Nanobody variants against an HPr family phosphocarrier protein

The target is an HPr family phosphocarrier protein from Lentisphaerota.

Target sequence: MASSKVRVRNPKGIHVRPAGLIVSSIKDYEGKVEVVGREGKRASLQSVLSLLSLGLAEGDEVTVEVDGPDAEKVCEELSELFARHFDFPQQ

Starting nanobody, numbered sequentially along the chain like the target: QVQLVESGGGLVQAGGSLRLSCAASGFTFSSHAMYWYRQAPGKEREWVAAIFWFLKLTEYADSVKGRFTISRDNAKNTVYLQMNSLKPEDTAVYYCYVYPGDEYWGQGTQVTVSA

Predicted starting complex, target first:
């Protein structure tokens, strides 16, 4: 079991496109992956709809939880995905 | 001390191909995902492609799927972007990006696609 806490930095949050990329990144992973969002709401990262249900916005804290092979490495890489920018709106 | 140096840009006619390279240093390359972004004049910088380090996945923006291929060579600390069937709309400065605890960008390489 590995866990990491990061903050969403994408200005438009984790909408369908970033969510799809994140879920796709683990499609062949044989372990369990969940994230915890605002107010302790949980979602499986094996479902785009489940992830979108969290309504993750810029500034929201996300806890990534991984239970499976190489959990620490997977957790680290997934946390990077939640913290990266997907959109760059004009200033 | 993280450094990303893009190369391979240039002028090409529509329908042509280019291959971009990004040489990386100052971090453990084989333990981080690598990304390509681009920015056309007057437009927002946009994500183009990603290649993961552990999960062995590649992902692409819808506008480039089927035309662009991202790859990496961990022995050379280099990520590549093969761009085929180029369109004038692909004209932009292309940036390499990594997040090894903080954001790092390369200086960019210009790609110009003439009609």
């Amino acid at each position: 079991m590995a866990s990491s806490k990061v903050r969403v930095r994408n200005p438009k949050g984790i909408h369908v496109r970033p969510a799809g990329l994140i879920v796709s990144s683990i499609k062949d992973y044989e372990g369990k992956v969940e994230v915890v969002g605002r107010e302790g709401k949980r979602a499986s990262l094996q479902s785009v709809l489940s992830l979108l249900s969290l309504g993750l916005a810029e500034g929201d804290e996300v806890t990534v939880e991984v239970d499976g092979p190489d959990a620490e490495k997977v957790c680290e890489e997934l946390s990077e995905l939640f913290a990266r920018h997907f959109d760059f709106p004009q200033q | 001390q993280v450094q990303l140096v893009e190369s391979g840009g240039g002028l090409v006619q529509a329908g042509g191909s280019l291959r971009l390279s990004c040489a990386a240093s100052g971090f453990t390359f084989s333990s981080h995902a690598m990304y390509w972004y681009r920015q056309a004049p007057g437009k927002e910088r946009e994500w183009v492609a990603a290649i993961f380090w552990f999960l062995k996945l590649t992902e692409y923006a819808d506008s480039v799927k089927g035309r662009f291929t991202i790859s990496r060579d961990n022995a050379k600390n280099t990520v590549y972007l093969q761009m085929n069937s180029l369109k004038p709309e692909d004209t932009a400065v292309y940036y390499c990006y990594v997040y090894p605890g903080d954001e790092y960008w390369g200086q960019g390489t210009q790609v110009t696609v003439s009609a």

All structures and binding changes described here are computational predictions, not experimental observations.

The first variant, L55R+D102L, comes out behind the starting nanobody in the prediction. It adds a positive charge to CDR2 and removes a negative one from CDR3. Neither sequence settles reliably on the target, so there are no contacts to explain the difference.

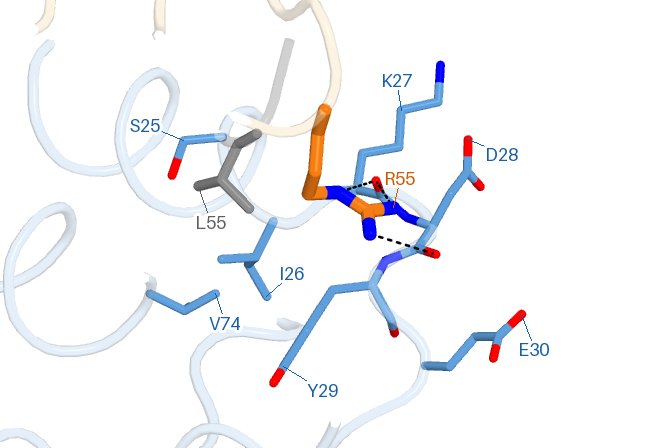
Binder substitution L55R near target S25, I26 and Y29, with the old side chain gray, the new one orange and target residues blue. These views use one predicted model apiece and draw its polar contacts as dashes; the text counts only contacts that most of the models share.

With Y35W+L55M, computed binding goes down. The binder gets a larger ring in CDR1 and a more flexible hydrophobic side chain in CDR2, but its placement stays uncertain and the two effects cannot be separated.

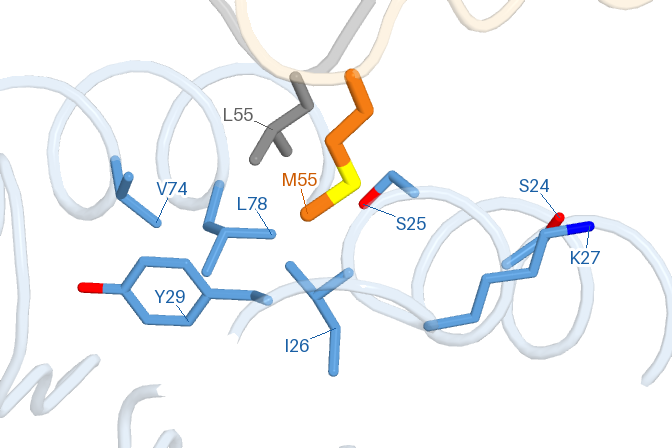
L55M with target S25, I26, V74 and L78.

Y35G alone is predicted to be harmful. Glycine removes the whole side chain and loosens the backbone, which might cost either binding surface or stability, though no dependable complex is available to tell which.

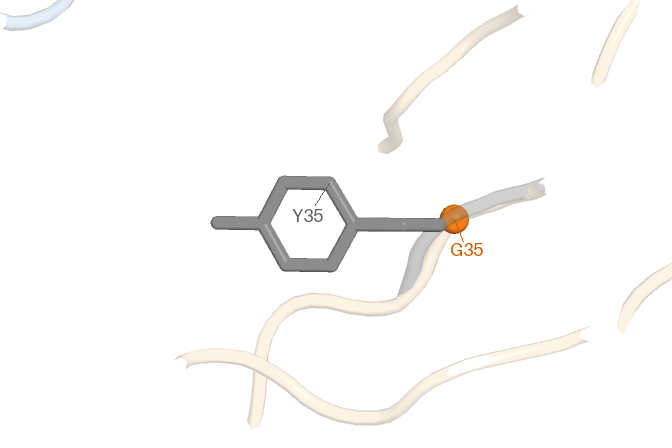
Y35G, with the old binder laid onto the new pose and no target residue close enough to draw.

The modelled interaction gets weaker with A33G+Y99W. CDR1 loses a methyl group and CDR3 gains aromatic bulk, and the binding geometry remains unresolved.

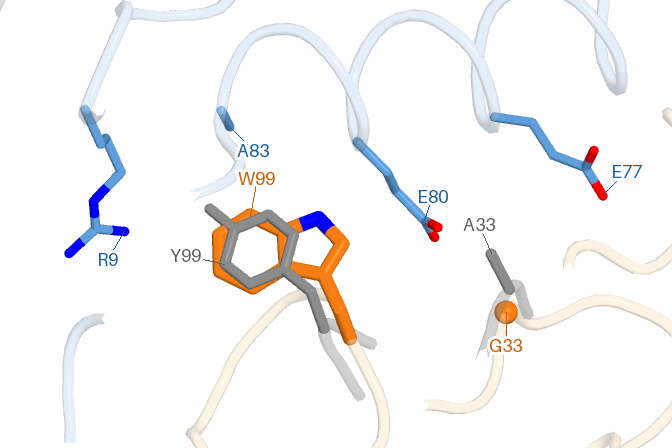
A33G+Y99W with target R9, E77, E80 and A83.

W53S leaves computed binding about where it was. Losing this large CDR2 ring seems to cost little, although that is weak evidence while neither version docks convincingly. The starting nanobody remains the parent sequence.

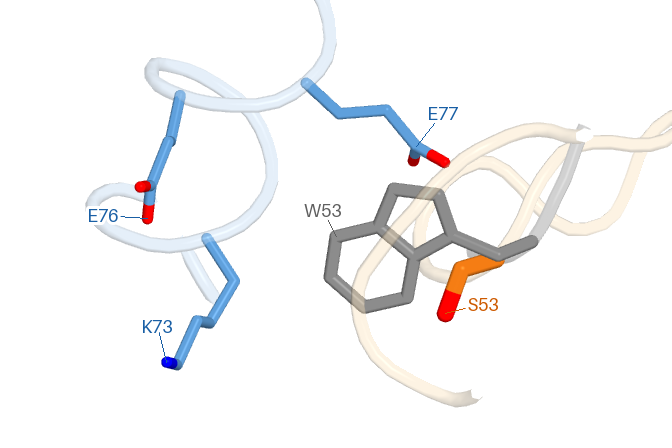
W53S with target K73, E76 and E77.

L57Y+Y99L comes out ahead in the prediction and becomes the parent sequence. The nanobody now has a well-defined position: its Y57 in CDR2 rests against target S24 and S25, while its L99 in CDR3 meets target E80, A83 and R84. The ring may offer a broader surface to the serines, and leucine may fit more easily against the helix end, but either substitution could be responsible.

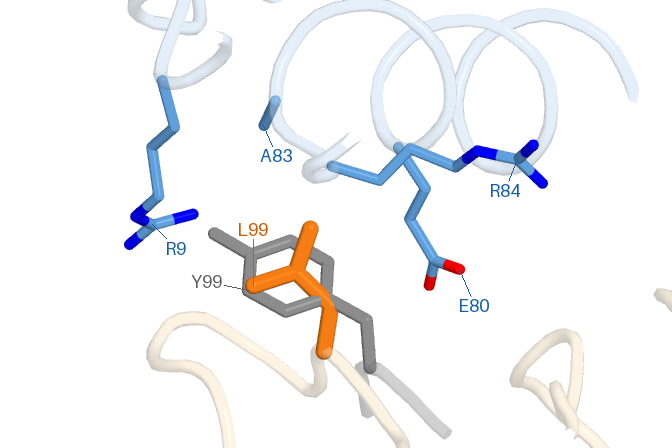
Y99L with target R9, E80, A83 and R84.

E59I sends computed binding sharply down. In the parent sequence, this CDR2 glutamate lies against target L21, and with isoleucine the complex is no longer well defined. A hydrophobic residue might seem a natural partner for leucine, so the result suggests that the reach or polar tip of glutamate matters here.

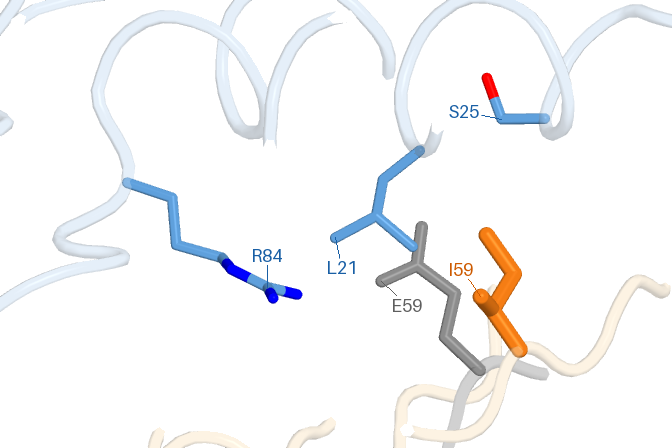
E59I with target L21, S25 and R84.

L55Y is predicted to be very harmful. Binder L55 nestles against target V74, E77 and L78 and forms a backbone hydrogen bond to E77, whereas the tyrosine variant finds no reliable placement. A long, rigid ring with a hydroxyl probably does not fit this largely hydrophobic spot between helices.

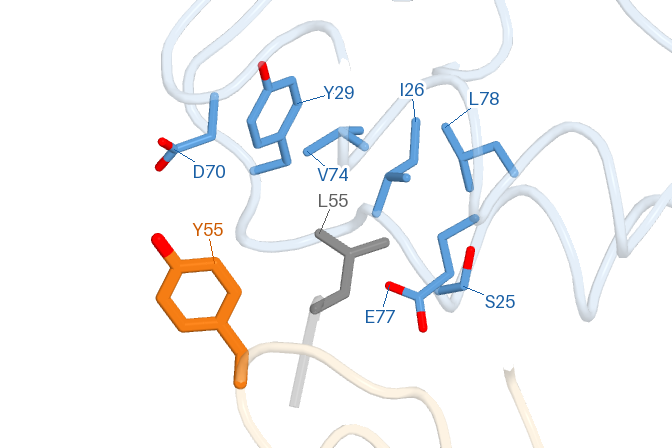
L55Y laid onto the earlier design's pose, with target Y29, V74, E77 and L78.

W53N+L99H falls behind the parent sequence in the prediction. Binder W53 covers target K73 and E77, with a backbone hydrogen bond to the latter, and binder L99 touches target E80, A83 and R84. With polar replacements at both sites the docking becomes uncertain, and neither can be singled out as the cause.

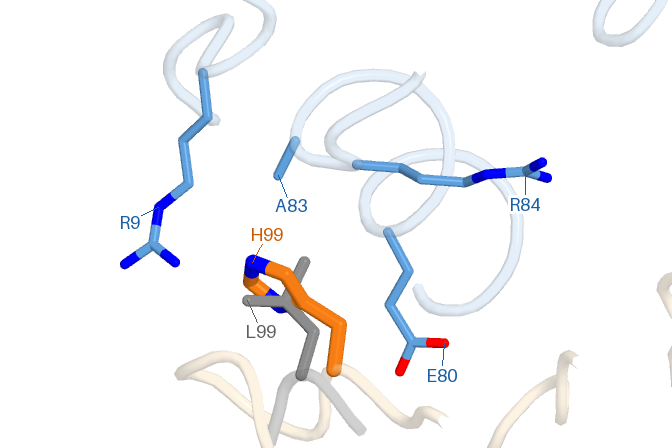
L99H with target R9, E80, A83 and R84.

Computed binding also goes down with Y35F+L55D, which has no dependable bound structure. Binder Y35, which lies against target R84, loses its hydroxyl, and an acid replaces the leucine beside target V74, E77 and L78. Burying a negative charge next to a glutamate is plausibly costly, but the lost hydroxyl may contribute too.

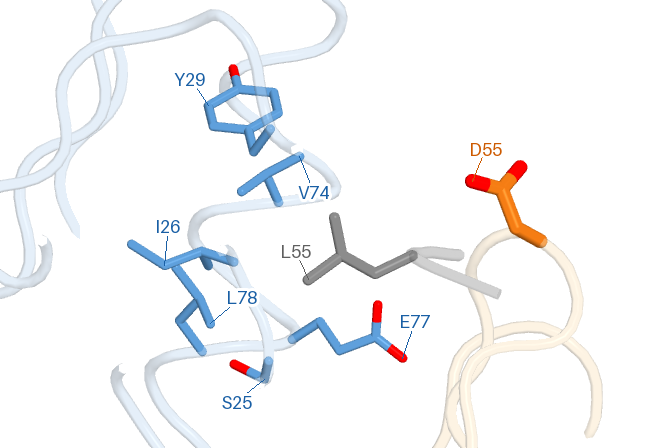
L55D laid onto the earlier design's pose, with target V74, E77 and L78.

L99E makes the modelled interaction much stronger and is carried forward. Where leucine only touches target E80, A83 and R84, glutamate forms a salt bridge with target R9, lies against R84 and H85, and hydrogen bonds to both the side chain and backbone of H85. This basic, donor-rich patch appears to reward a carboxylate.

The rest of the interface shifts as well. Binder Y35 and W53 gain hydrogen bonds to target R84 and E80, respectively, and binder Y57 reaches target L21. In the binder framework, Y37 loses its hydrogen bond to the backbone of target H85, and E44 leaves target F88 and P89.

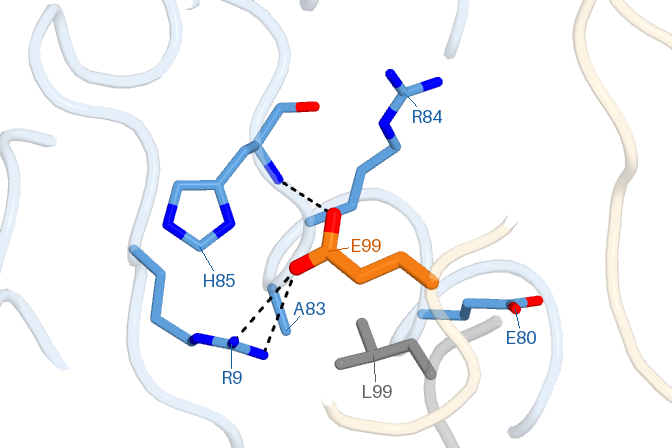
L99E with target R9, R84 and H85.

L55I+Y97D comes out far behind in the prediction, with no settled binding geometry. In the parent sequence, binder L55 touches target S25 and keeps its backbone bond to target E77, while binder Y97 in CDR3 lies against target F88. Isoleucine branches closer to the backbone and aspartate offers no ring to the phenylalanine, so either could disturb the fit.

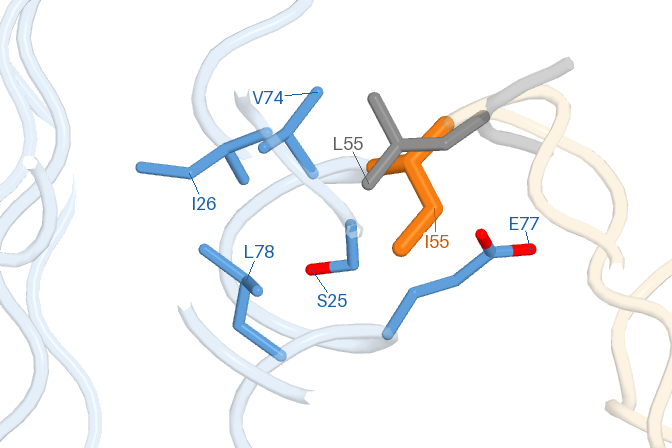
L55I with target S25, I26, V74, E77 and L78.

E59I, now in the E99 background, is again predicted to be very harmful. The binder glutamate still contacts target L21, and replacing it leaves the complex ill defined. The new CDR3 bonds apparently cannot compensate.

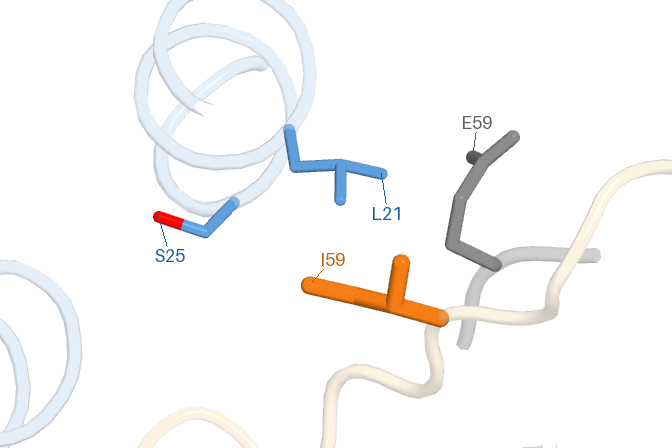
E59I with target L21 and S25.

With E103M, computed binding goes up, and this variant becomes the parent sequence. The CDR3 glutamate hydrogen bonds to target H85 and lies against H85 and F88. Methionine gives up the bond but keeps contact with both rings. Its flexible, nonpolar side chain probably suits them better and costs less to remove from water, especially as binder E99 already supplies a polar partner for the histidine.

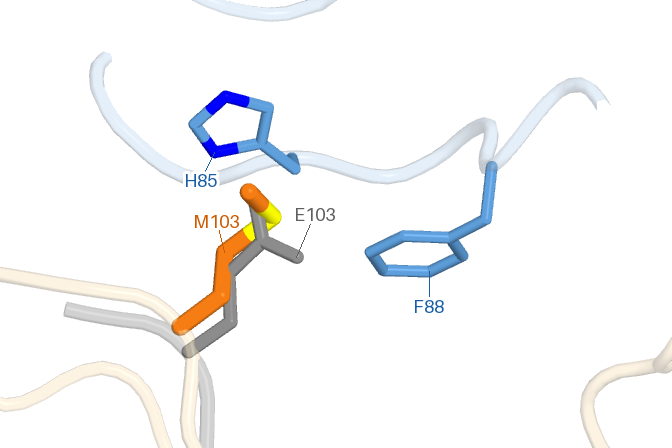
E103M with target H85 and F88.

When E59I is applied to the M103 parent sequence, the modelled interaction once more gets much weaker. The glutamate's contact with target L21 gives way to an uncertain placement of the whole nanobody. The penalty is consistent across backgrounds, though that contact alone does not explain it.

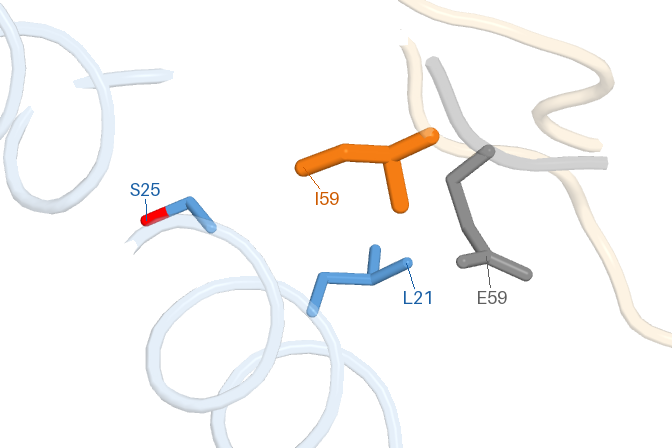
E59I beside target L21 and S25.

W53Q+Y57K is predicted to be helpful, and both substitutions are kept. Binder Q53 retains the backbone hydrogen bond to target E77 but gives up tryptophan's contacts with target K73 and E76 and its bond to E80. At binder position 57, tyrosine spans target L21, S24 and S25, whereas lysine runs past S25 to form a salt bridge with target D28.

Elsewhere, binder W47 and F52 gain contact with target L21, and binder H32 with target E80. Binder Y35 loses its hydrogen bond to target R84, and binder F54 moves off target D70. The new charge pair is a plausible source of the gain, but neither substitution is tested alone.

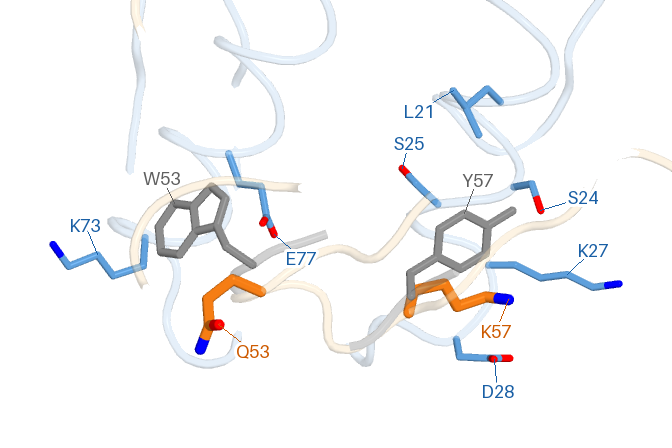
W53Q+Y57K with target S25, D28, K73 and E77.

Y35V+Y97I lowers computed binding substantially. Binder Y35 lies against target R84, and binder Y97 against R84 and F88. Valine only grazes the arginine, and isoleucine makes no persistent target contact. Binder Y37 trades its hydrogen bond to target R84 for one to the H85 backbone, and binder E44 and R45 meet target F88, while binder H32 and F52 lose their hold on target E80 and L21, respectively. The shorter side chains seem unable to fill the space of the two rings, letting the nanobody shift.

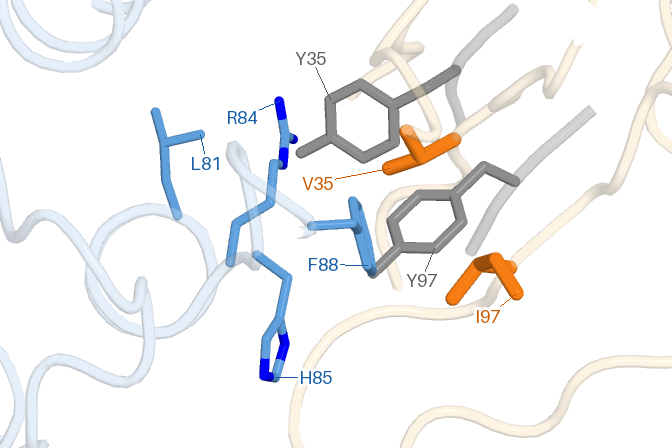
Y35V+Y97I with target L81, R84, H85 and F88.

The best design overall carries W53Q+L57K+Y99E+E103M. It has a confidently modelled interface and comes out far ahead of the starting nanobody in the prediction.

Final sequence: QVQLVESGGGLVQAGGSLRLSCAASGFTFSSHAMYWYRQAPGKEREWVAAIFQFLKKTEYADSVKGRFTISRDNAKNTVYLQMNSLKPEDTAVYYCYVEPGDMYWGQGTQVTVSA

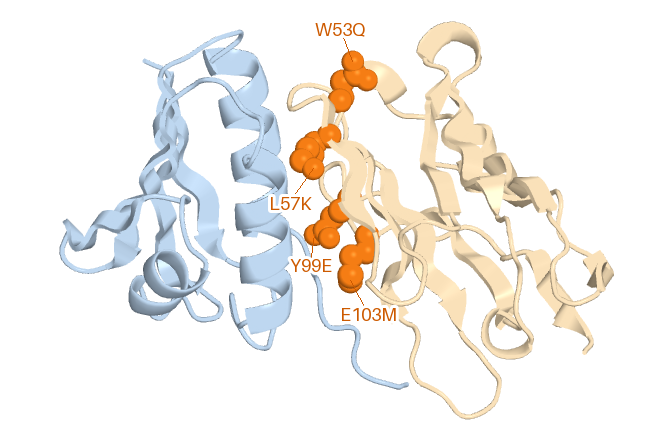
The final complex, with the target pale blue, the binder pale orange and the side chains that differ from the start as orange spheres.

The predictions favor a binder that holds two neighboring regions of this target. On the helices, binder F52, F54 and L55 provide hydrophobic cover over target L21, S25, I26, V74, L78 and L81, while the backbone of binder residues 53 to 55 hydrogen bonds to target E77. Position 53 needs no large ring. Polar side chains suit the rim: binder K57 pairs with target D28, and binder E59 hydrogen bonds to target S24 and the S25 backbone in the final model, which may explain its sensitivity.

Around target R9, R84, H85 and F88, the predictions favor glutamate at binder position 99, the clearest gain from a single substitution, and nonpolar methionine at 103. Aromatic binder residues Y35, Y37, Y97 and W105 complete the cover of target R84 and F88. The changes to avoid are isoleucine at binder position 59 and tyrosine at 55. Other replacements of binder L55, and shrinking binder Y35 or Y97, also look unfavorable, although that evidence comes mostly from paired substitutions.